# Editing a nanobody against a Chloroflexota response regulator

The target is a response regulator transcription factor from Chloroflexota.

Target sequence: MKKQLRVLIVDDQTRARQSLRALLATYNEIAVIQEAKNGLEALQRIDEYSPDVVFMDVRMPGLDGVNATQLIKQHAPRVKVIVLTMYPDYATGALASGADAFICKGDPPEKLLRTLEKITTDAPQASSGKN

Starting nanobody, numbered sequentially along the chain: QVQLVESGGGSVQAGGSLRLSCAASGSISSIIAMAWFRQAPGKGREGVAVIVLFPYYTDAVKGRFTISQDNAKNTLYLQMNSLKPEDTAMYYCAAVTEDIEYFNPNDPSSYAYWGQGTQVTVSS

Folding the sequences together gives this model.
Amino acid sequence: MKKQLRVLIVDDQTRARQSLRALLATYNEIAVIQEAKNGLEALQRIDEYSPDVVFMDVRMPGLDGVNATQLIKQHAPRVKVIVLTMYPDYATGALASGADAFICKGDPPEKLLRTLEKITTDAPQASSGKN
Amino acid sequence: QVQLVESGGGSVQAGGSLRLSCAASGSISSIIAMAWFRQAPGKGREGVAVIVLFPYYTDAVKGRFTISQDNAKNTLYLQMNSLKPEDTAMYYCAAVTEDIEYFNPNDPSSYAYWGQGTQVTVSS
């Protein structure tokens, strides 16, 4: 059965969130799209909304995306985190923080959607075995 | 201003348990995170556990230590089970407030307020 995904977009830039929301809204796999403006707000959303996938920008004031990912992955390891940033040098740190994937914002939009499909269709871990 | 006072340290044999407490007072409504750090002789302060909205643990203590809060008492706890000689250190409670520009939960320099420390000694 194809999953109806709950997605959280985390980025402090309103235009970045709006652009990603518009792209994601075109895909039938996604049922709900929610937003957070910073890392602390992202943590609040984890328990309040139970997202399946988080798109996490790295560079944000306060709690940044690398540190937010680390906290999220230990708290809710079934949540998939895709780190999405203009800064390719963050790839090693993002994956070390537990991110399930890393995407540079300059990459083609098709890469984002293939990545989303890969991390949500290969792993029933988010939906199986948890009672 | 925030004041933090730790208690509950002591000596215990390996495999034993201790519970540390950190009472917070003063202008505590602005606190966004609290943490336990530890410092062994000749080493820098290292993170143990942090709670922002939910707990986070370093690998060295995950599964053995539990961080928790009692908001009614403004008290942070660290339950330490299956203690090892390597856990011997001065344990510090730390807090950060909402005015921080950049917050790295694992970096001691992110925390504005510190307690005096409580010694934990684990003998083999």

All structures here are computed rather than measured, so every effect on binding is a prediction.

## Step 1: F54S and Y57W

Does the F54S, Y57W variant lose affinity for the target?

Result: Yes, predicted affinity is lost. In the binder's CDR2 loop, F54 rests against target L43, L71, I72 and H75, while Y57 touches target Q74 and makes a backbone hydrogen bond to it. The variant has no reliable placement. Serine probably leaves that mostly hydrophobic patch uncovered, though the bulkier tryptophan may also contribute.

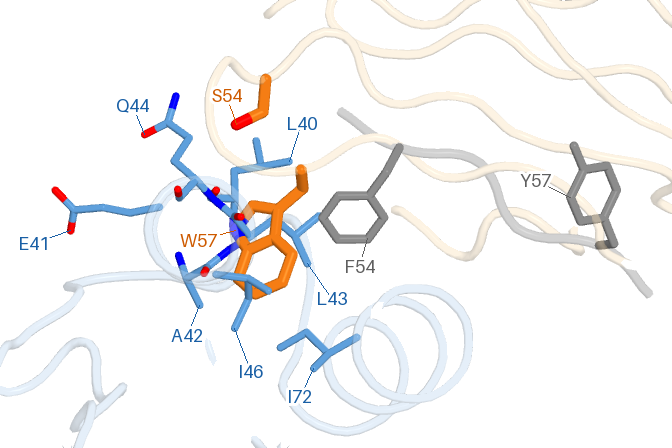
F54S and Y57W overlaid on the earlier pose near target L43, I46 and I72, with old side chains gray, new ones orange and target residues blue. Here and below, any dashes link polar atoms that lie close in one sampled model; the text goes by what most predictions agree on, which may be fewer bonds.

## Step 2: F54Y and F103N

Would you expect F54Y with F103N to help this binder engage the target?

Result: No, the pair is predicted to hinder engagement. Tyrosine adds a hydroxyl beside the target's leucines, and asparagine replaces a CDR3 residue whose backbone bonds to that of target G62. No convincing complex emerges, and either increase in polarity could be responsible.

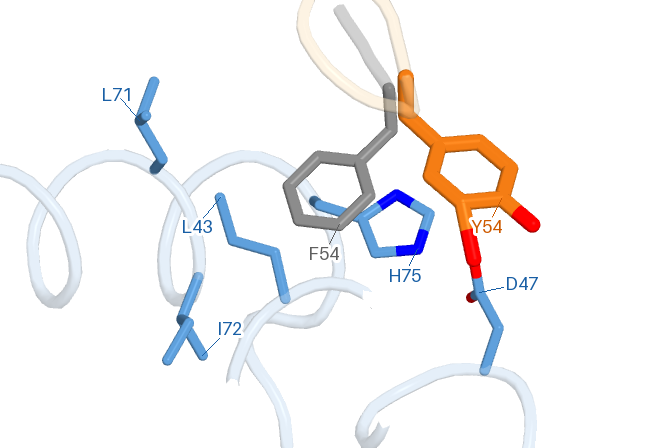
F54Y beside target L43, D47, L71, I72 and H75.

## Step 3: V52S

In which direction does V52S shift affinity for the target?

Result: Downward; predicted affinity drops. Binder V52, in CDR2, sits against target L43 and L71. With serine, the binding geometry becomes uncertain. This single edit suggests that those leucines need a nonpolar partner.

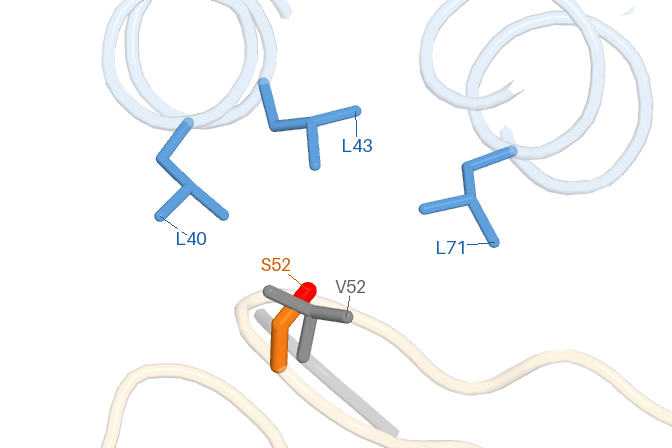
V52S near target L40, L43 and L71.

## Step 4: Y57R and Y102D

For binding to the target, is the Y57R, Y102D variant an upgrade or a downgrade?

Result: A predicted downgrade. Binder Y57 lies against target Q74, and Y102 in CDR3 touches and hydrogen-bonds to target D64. The variant cannot be placed reliably. Aspartate might repel D64, but its effect is inseparable from the arginine's.

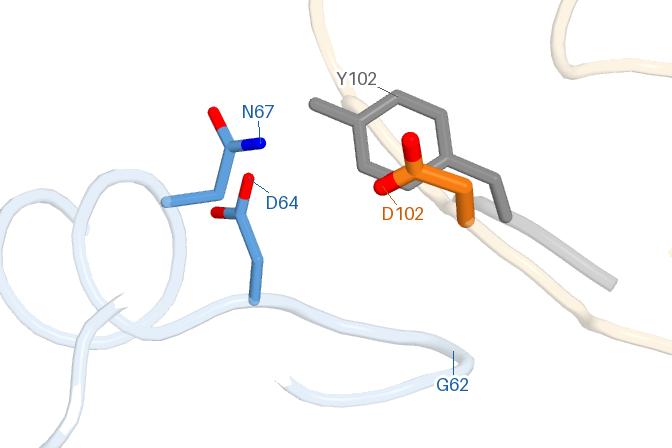
Y102D overlaid on the earlier pose near target G62, D64 and N67.

## Step 5: E98D

Does the E98D variant lose affinity for the target?

Result: No, predicted affinity is roughly preserved. Neither acid makes lasting contact with the target from this CDR3 position, so shortening the side chain plausibly matters little. The starting design remains the running best.

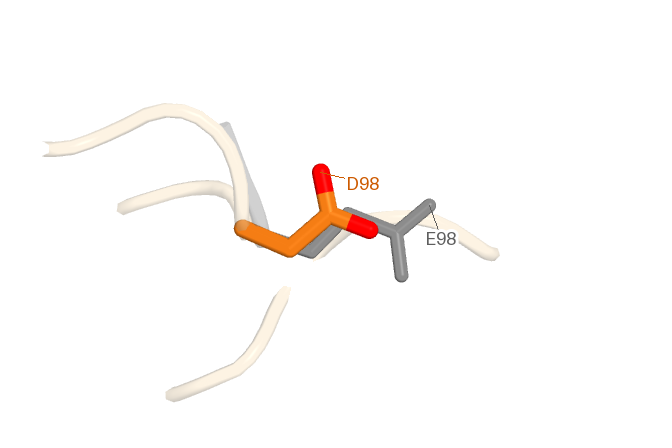
E98D, with no target residue near enough to draw.

## Step 6: E101F

Would you expect E101F to help this binder engage the target?

Result: No, it is expected to hinder engagement. Binder E101, in CDR3, bonds backbone to backbone with target G62. Phenylalanine could make the same bond, yet the variant has no dependable pose, so this contact alone does not explain the loss.

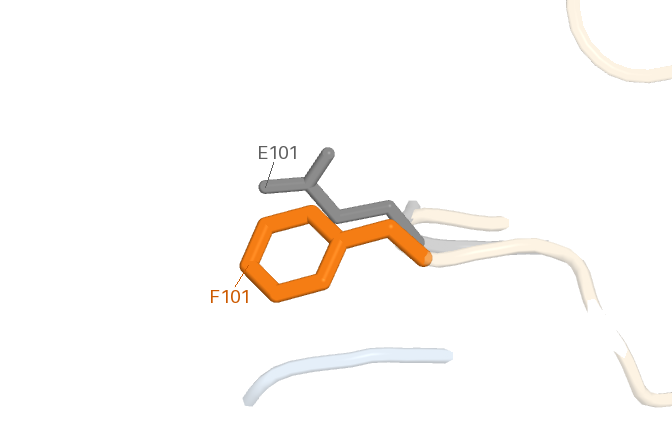
E101F, with no target residue within drawing range.

## Step 7: F54Y and Y56R

Which way do F54Y and Y56R shift affinity?

Result: Downward; computed affinity drops. Binder Y56, in CDR2, hydrogen-bonds to target Q70 and lies across Q70, L71 and Q74. Flexible, charged arginine may replace that ring poorly, but the variant's contacts are uncertain. F54Y again comes with a partner, leaving its own effect unknown.

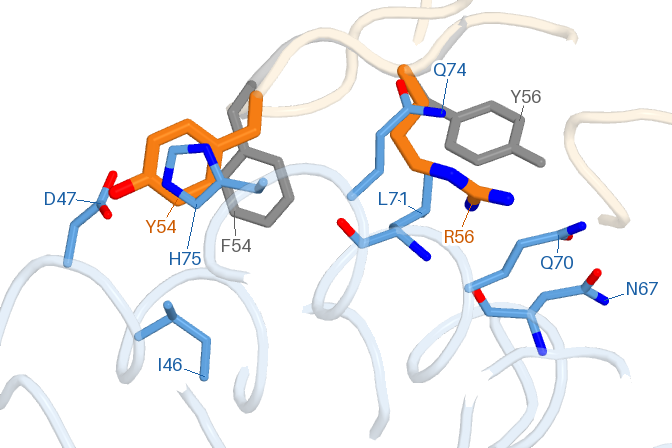
F54Y and Y56R overlaid on the earlier pose near target Q70, L71, Q74 and H75.

## Step 8: L53E and I100V

Is the L53E, I100V variant an upgrade or a downgrade for binding?

Result: A large predicted upgrade, and both edits enter the running best. In CDR2, E53 touches target L43 and Q44, as leucine does. In CDR3, V100 grazes target G62, where I100 has no steady contact. Binder F54 also gains packing against target I46.

Glutamate may suit this mixed surface, offering a carbon stem to L43 and a polar tip to Q44 or water. Neither edit is tested alone, however, so the credit belongs to the pair.

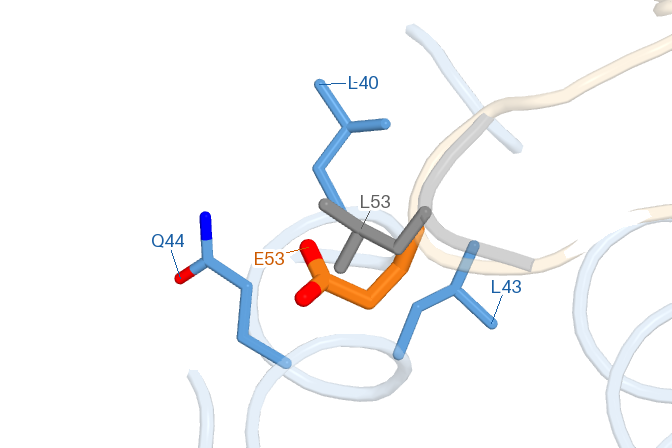
L53E beside target L40, L43 and Q44.

## Step 9: P55A and P105M

Does the P55A, P105M variant lose affinity for the target?

Result: Yes, modelled affinity is lost. Binder position 55, in CDR2, only skims the target either way. In CDR3, P105 nestles against target L63, N67 and L71; methionine trades L63 for Q70 and adds a backbone hydrogen bond to N67. Meanwhile binder F54 loses target I72, and Y56 its bond to target Q70. Removing rigid prolines may unsettle the loops.

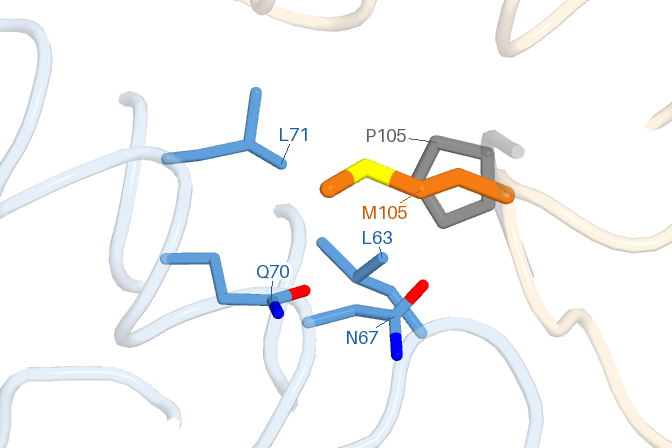
P105M among target L63, N67, Q70 and L71.

## Step 10: F103L

Would you expect F103L to help this binder engage the target?

Result: No, predicted engagement seems unaffected, and F103 stays. Leucine keeps the backbone pairing with target G62, gives up packing against target L63 and gains a backbone hydrogen bond to target N67. The aromatic ring appears dispensable.

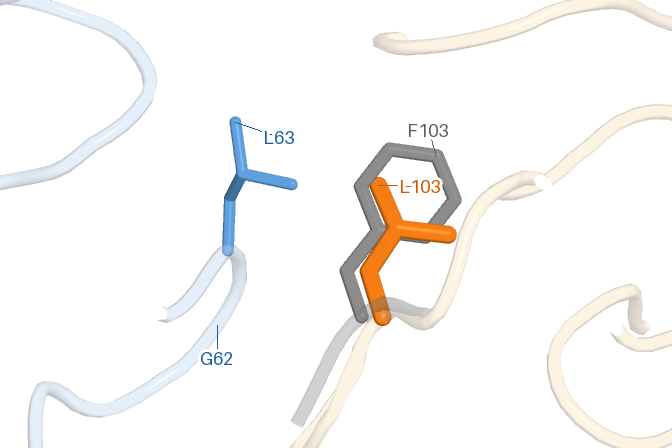
F103L beside target G62 and L63.

## Step 11: F54D and Y56K

In which direction do F54D and Y56K shift affinity?

Result: Downward; predicted affinity drops sharply. The two binder rings cover a target surface that includes L43, I46, L71 and I72, and without them no credible complex appears. Burying charges against hydrophobic residues is costly, a likely reason for the loss.

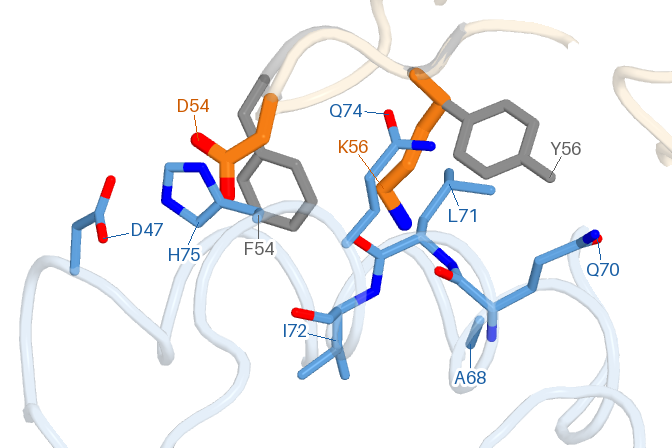
F54D and Y56K overlaid on the earlier pose near target Q70, L71, I72 and H75.

## Step 12: Y102M and N104I

For binding, is the Y102M, N104I variant an upgrade or a downgrade?

Result: A large predicted downgrade, with no trustworthy pose. In the running best, CDR3 residues Y102 and N104 merely brush target G62 and N67, respectively. Such light contacts do not explain a loss this large.

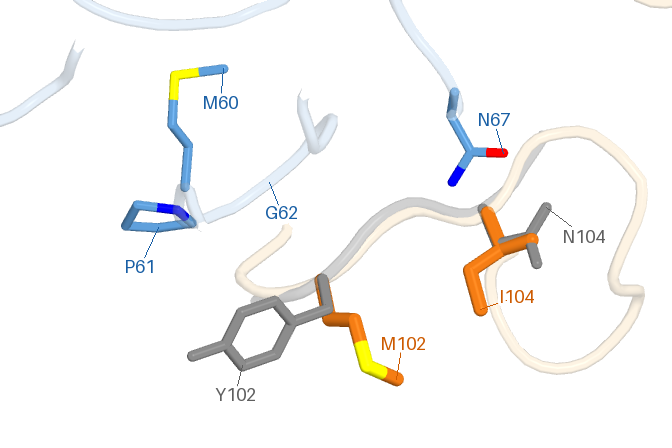
Y102M and N104I overlaid on the earlier pose near target M60, P61, G62 and N67.

## Step 13: Y56F

Does the Y56F variant lose affinity for the target?

Result: Yes, much of the predicted affinity is lost. Binder Y56 contacts target Q70, L71 and Q74, and removing just its hydroxyl leaves the complex uncertain. Its hydrogen bond to Q70 therefore looks important, since the ring alone is insufficient.

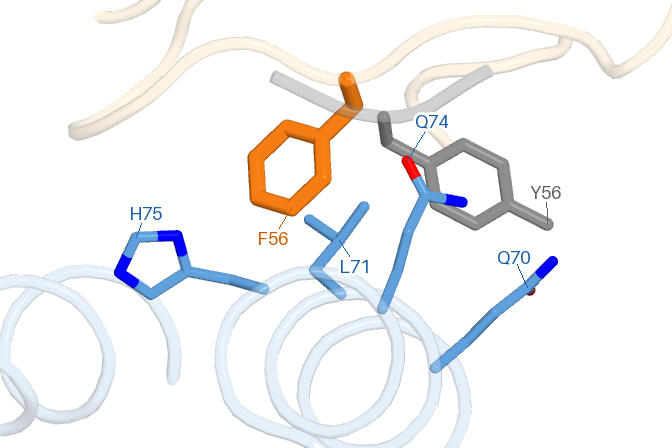
Y56F beside target Q70, L71, Q74 and H75.

## Step 14: P55N and F103N

Would you expect P55N with F103N to help engagement?

Result: No, the pair is predicted to hinder it severely. Binder P55 skims target Q74, while F103 bonds to target G62 and leans on L63; the variant has no clear placement. Since leucine is tolerated at 103, asparagine may be too polar there, though losing the proline could also matter.

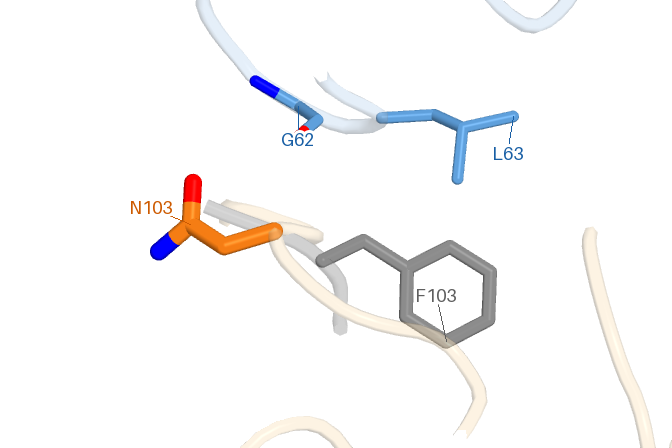
F103N overlaid on the earlier pose near target G62 and L63.

## Step 15: N106V

Which way does N106V shift affinity?

Result: Upward; predicted affinity rises, and V106 joins the running best. Binder N106, in CDR3, hydrogen-bonds to target Q70 in the starting design but by now hardly reaches it. Valine makes no steady contact, so direct interactions do not explain the gain. An effect on loop shape is possible.

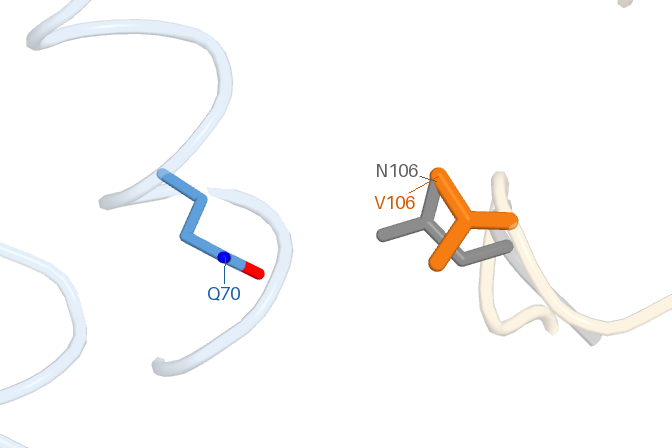
N106V near target Q70.

## Step 16: F103I and P105L

Is the F103I, P105L variant an upgrade or a downgrade for binding?

Result: A large predicted downgrade. Both positions keep their target partners and add backbone hydrogen bonds to target N67. Elsewhere, however, binder V52 loses target L71, F54 loses target I46, and Y102 loses a hydrogen bond to N67. The local gains may come at the expense of the wider fit.

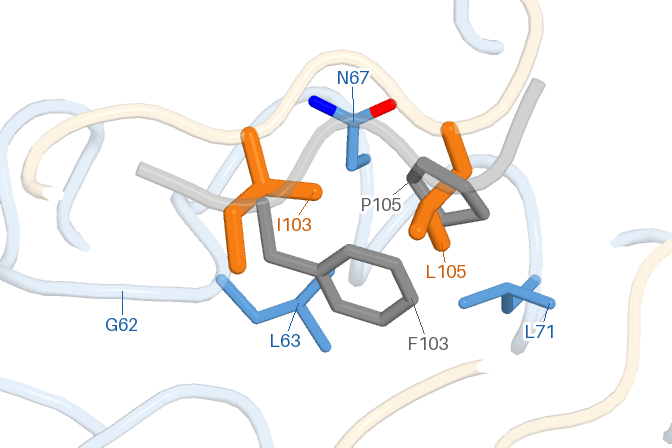
F103I and P105L beside target G62, L63, N67 and L71.

## Step 17: Y102K

Does the Y102K variant lose affinity for the target?

Result: Yes, computed affinity falls steeply. In the running best, binder Y102 now rests on target D64 and hydrogen-bonds to D64 and N67. Lysine could in principle pair with D64, but only grazes target G62, while binder V52 and P105 both lose target L71. Tyrosine's shape and hydrogen bonding seem to matter more than an opposite charge.

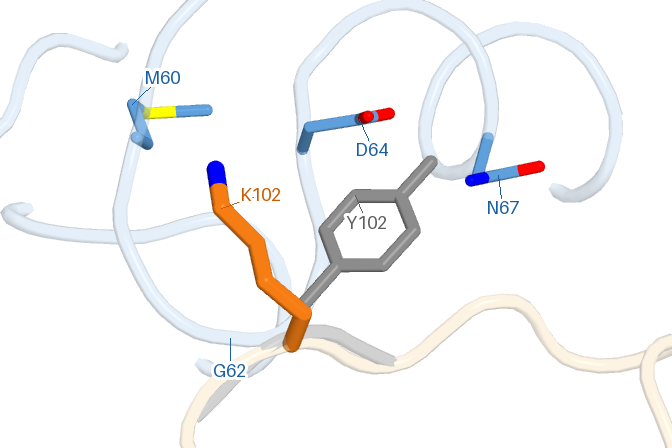
Y102K near target M60, G62, D64 and N67.

## What the target wants

The best design carries L53E, I100V and N106V. It is predicted to bind far better than the start, with moderate confidence in its modelled interface.

Final sequence: QVQLVESGGGSVQAGGSLRLSCAASGSISSIIAMAWFRQAPGKGREGVAVIVEFPYYTDAVKGRFTISQDNAKNTLYLQMNSLKPEDTAMYYCAAVTEDVEYFNPVDPSSYAYWGQGTQVTVSS

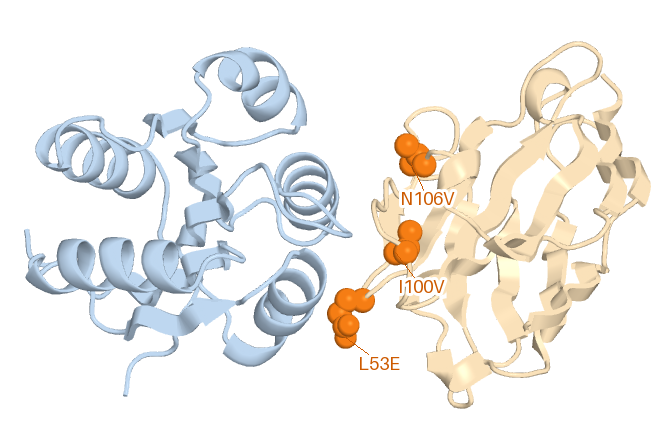
The final complex, with the target pale blue, the binder pale orange and the side chains from L53E, I100V and N106V as orange spheres.

The predictions favor hydrophobic cover for the target's helical patch around L43 and L71. CDR2 supplies it through V52 and F54, while Y56 adds both a ring and a hydroxyl for target Q70. Glutamate at binder 53, beside target Q44, is favored together with valine at 100.

In CDR3, the predictions favor backbone pairing of E101 and residue 103 with target G62, with either phenylalanine or leucine at 103. They also favor tyrosine at 102 facing target D64 and N67, and valine at 106 away from steady contact. Compact P105 against target L63, N67 and L71 looks worth keeping, although its replacements are tested only in pairs.

They argue against polar or charged replacements for binder V52 and F54, removing the Y56 hydroxyl, and swapping Y102 for a charge. Extra hydrogen bonds in one loop are no predicted bargain when packing elsewhere is lost.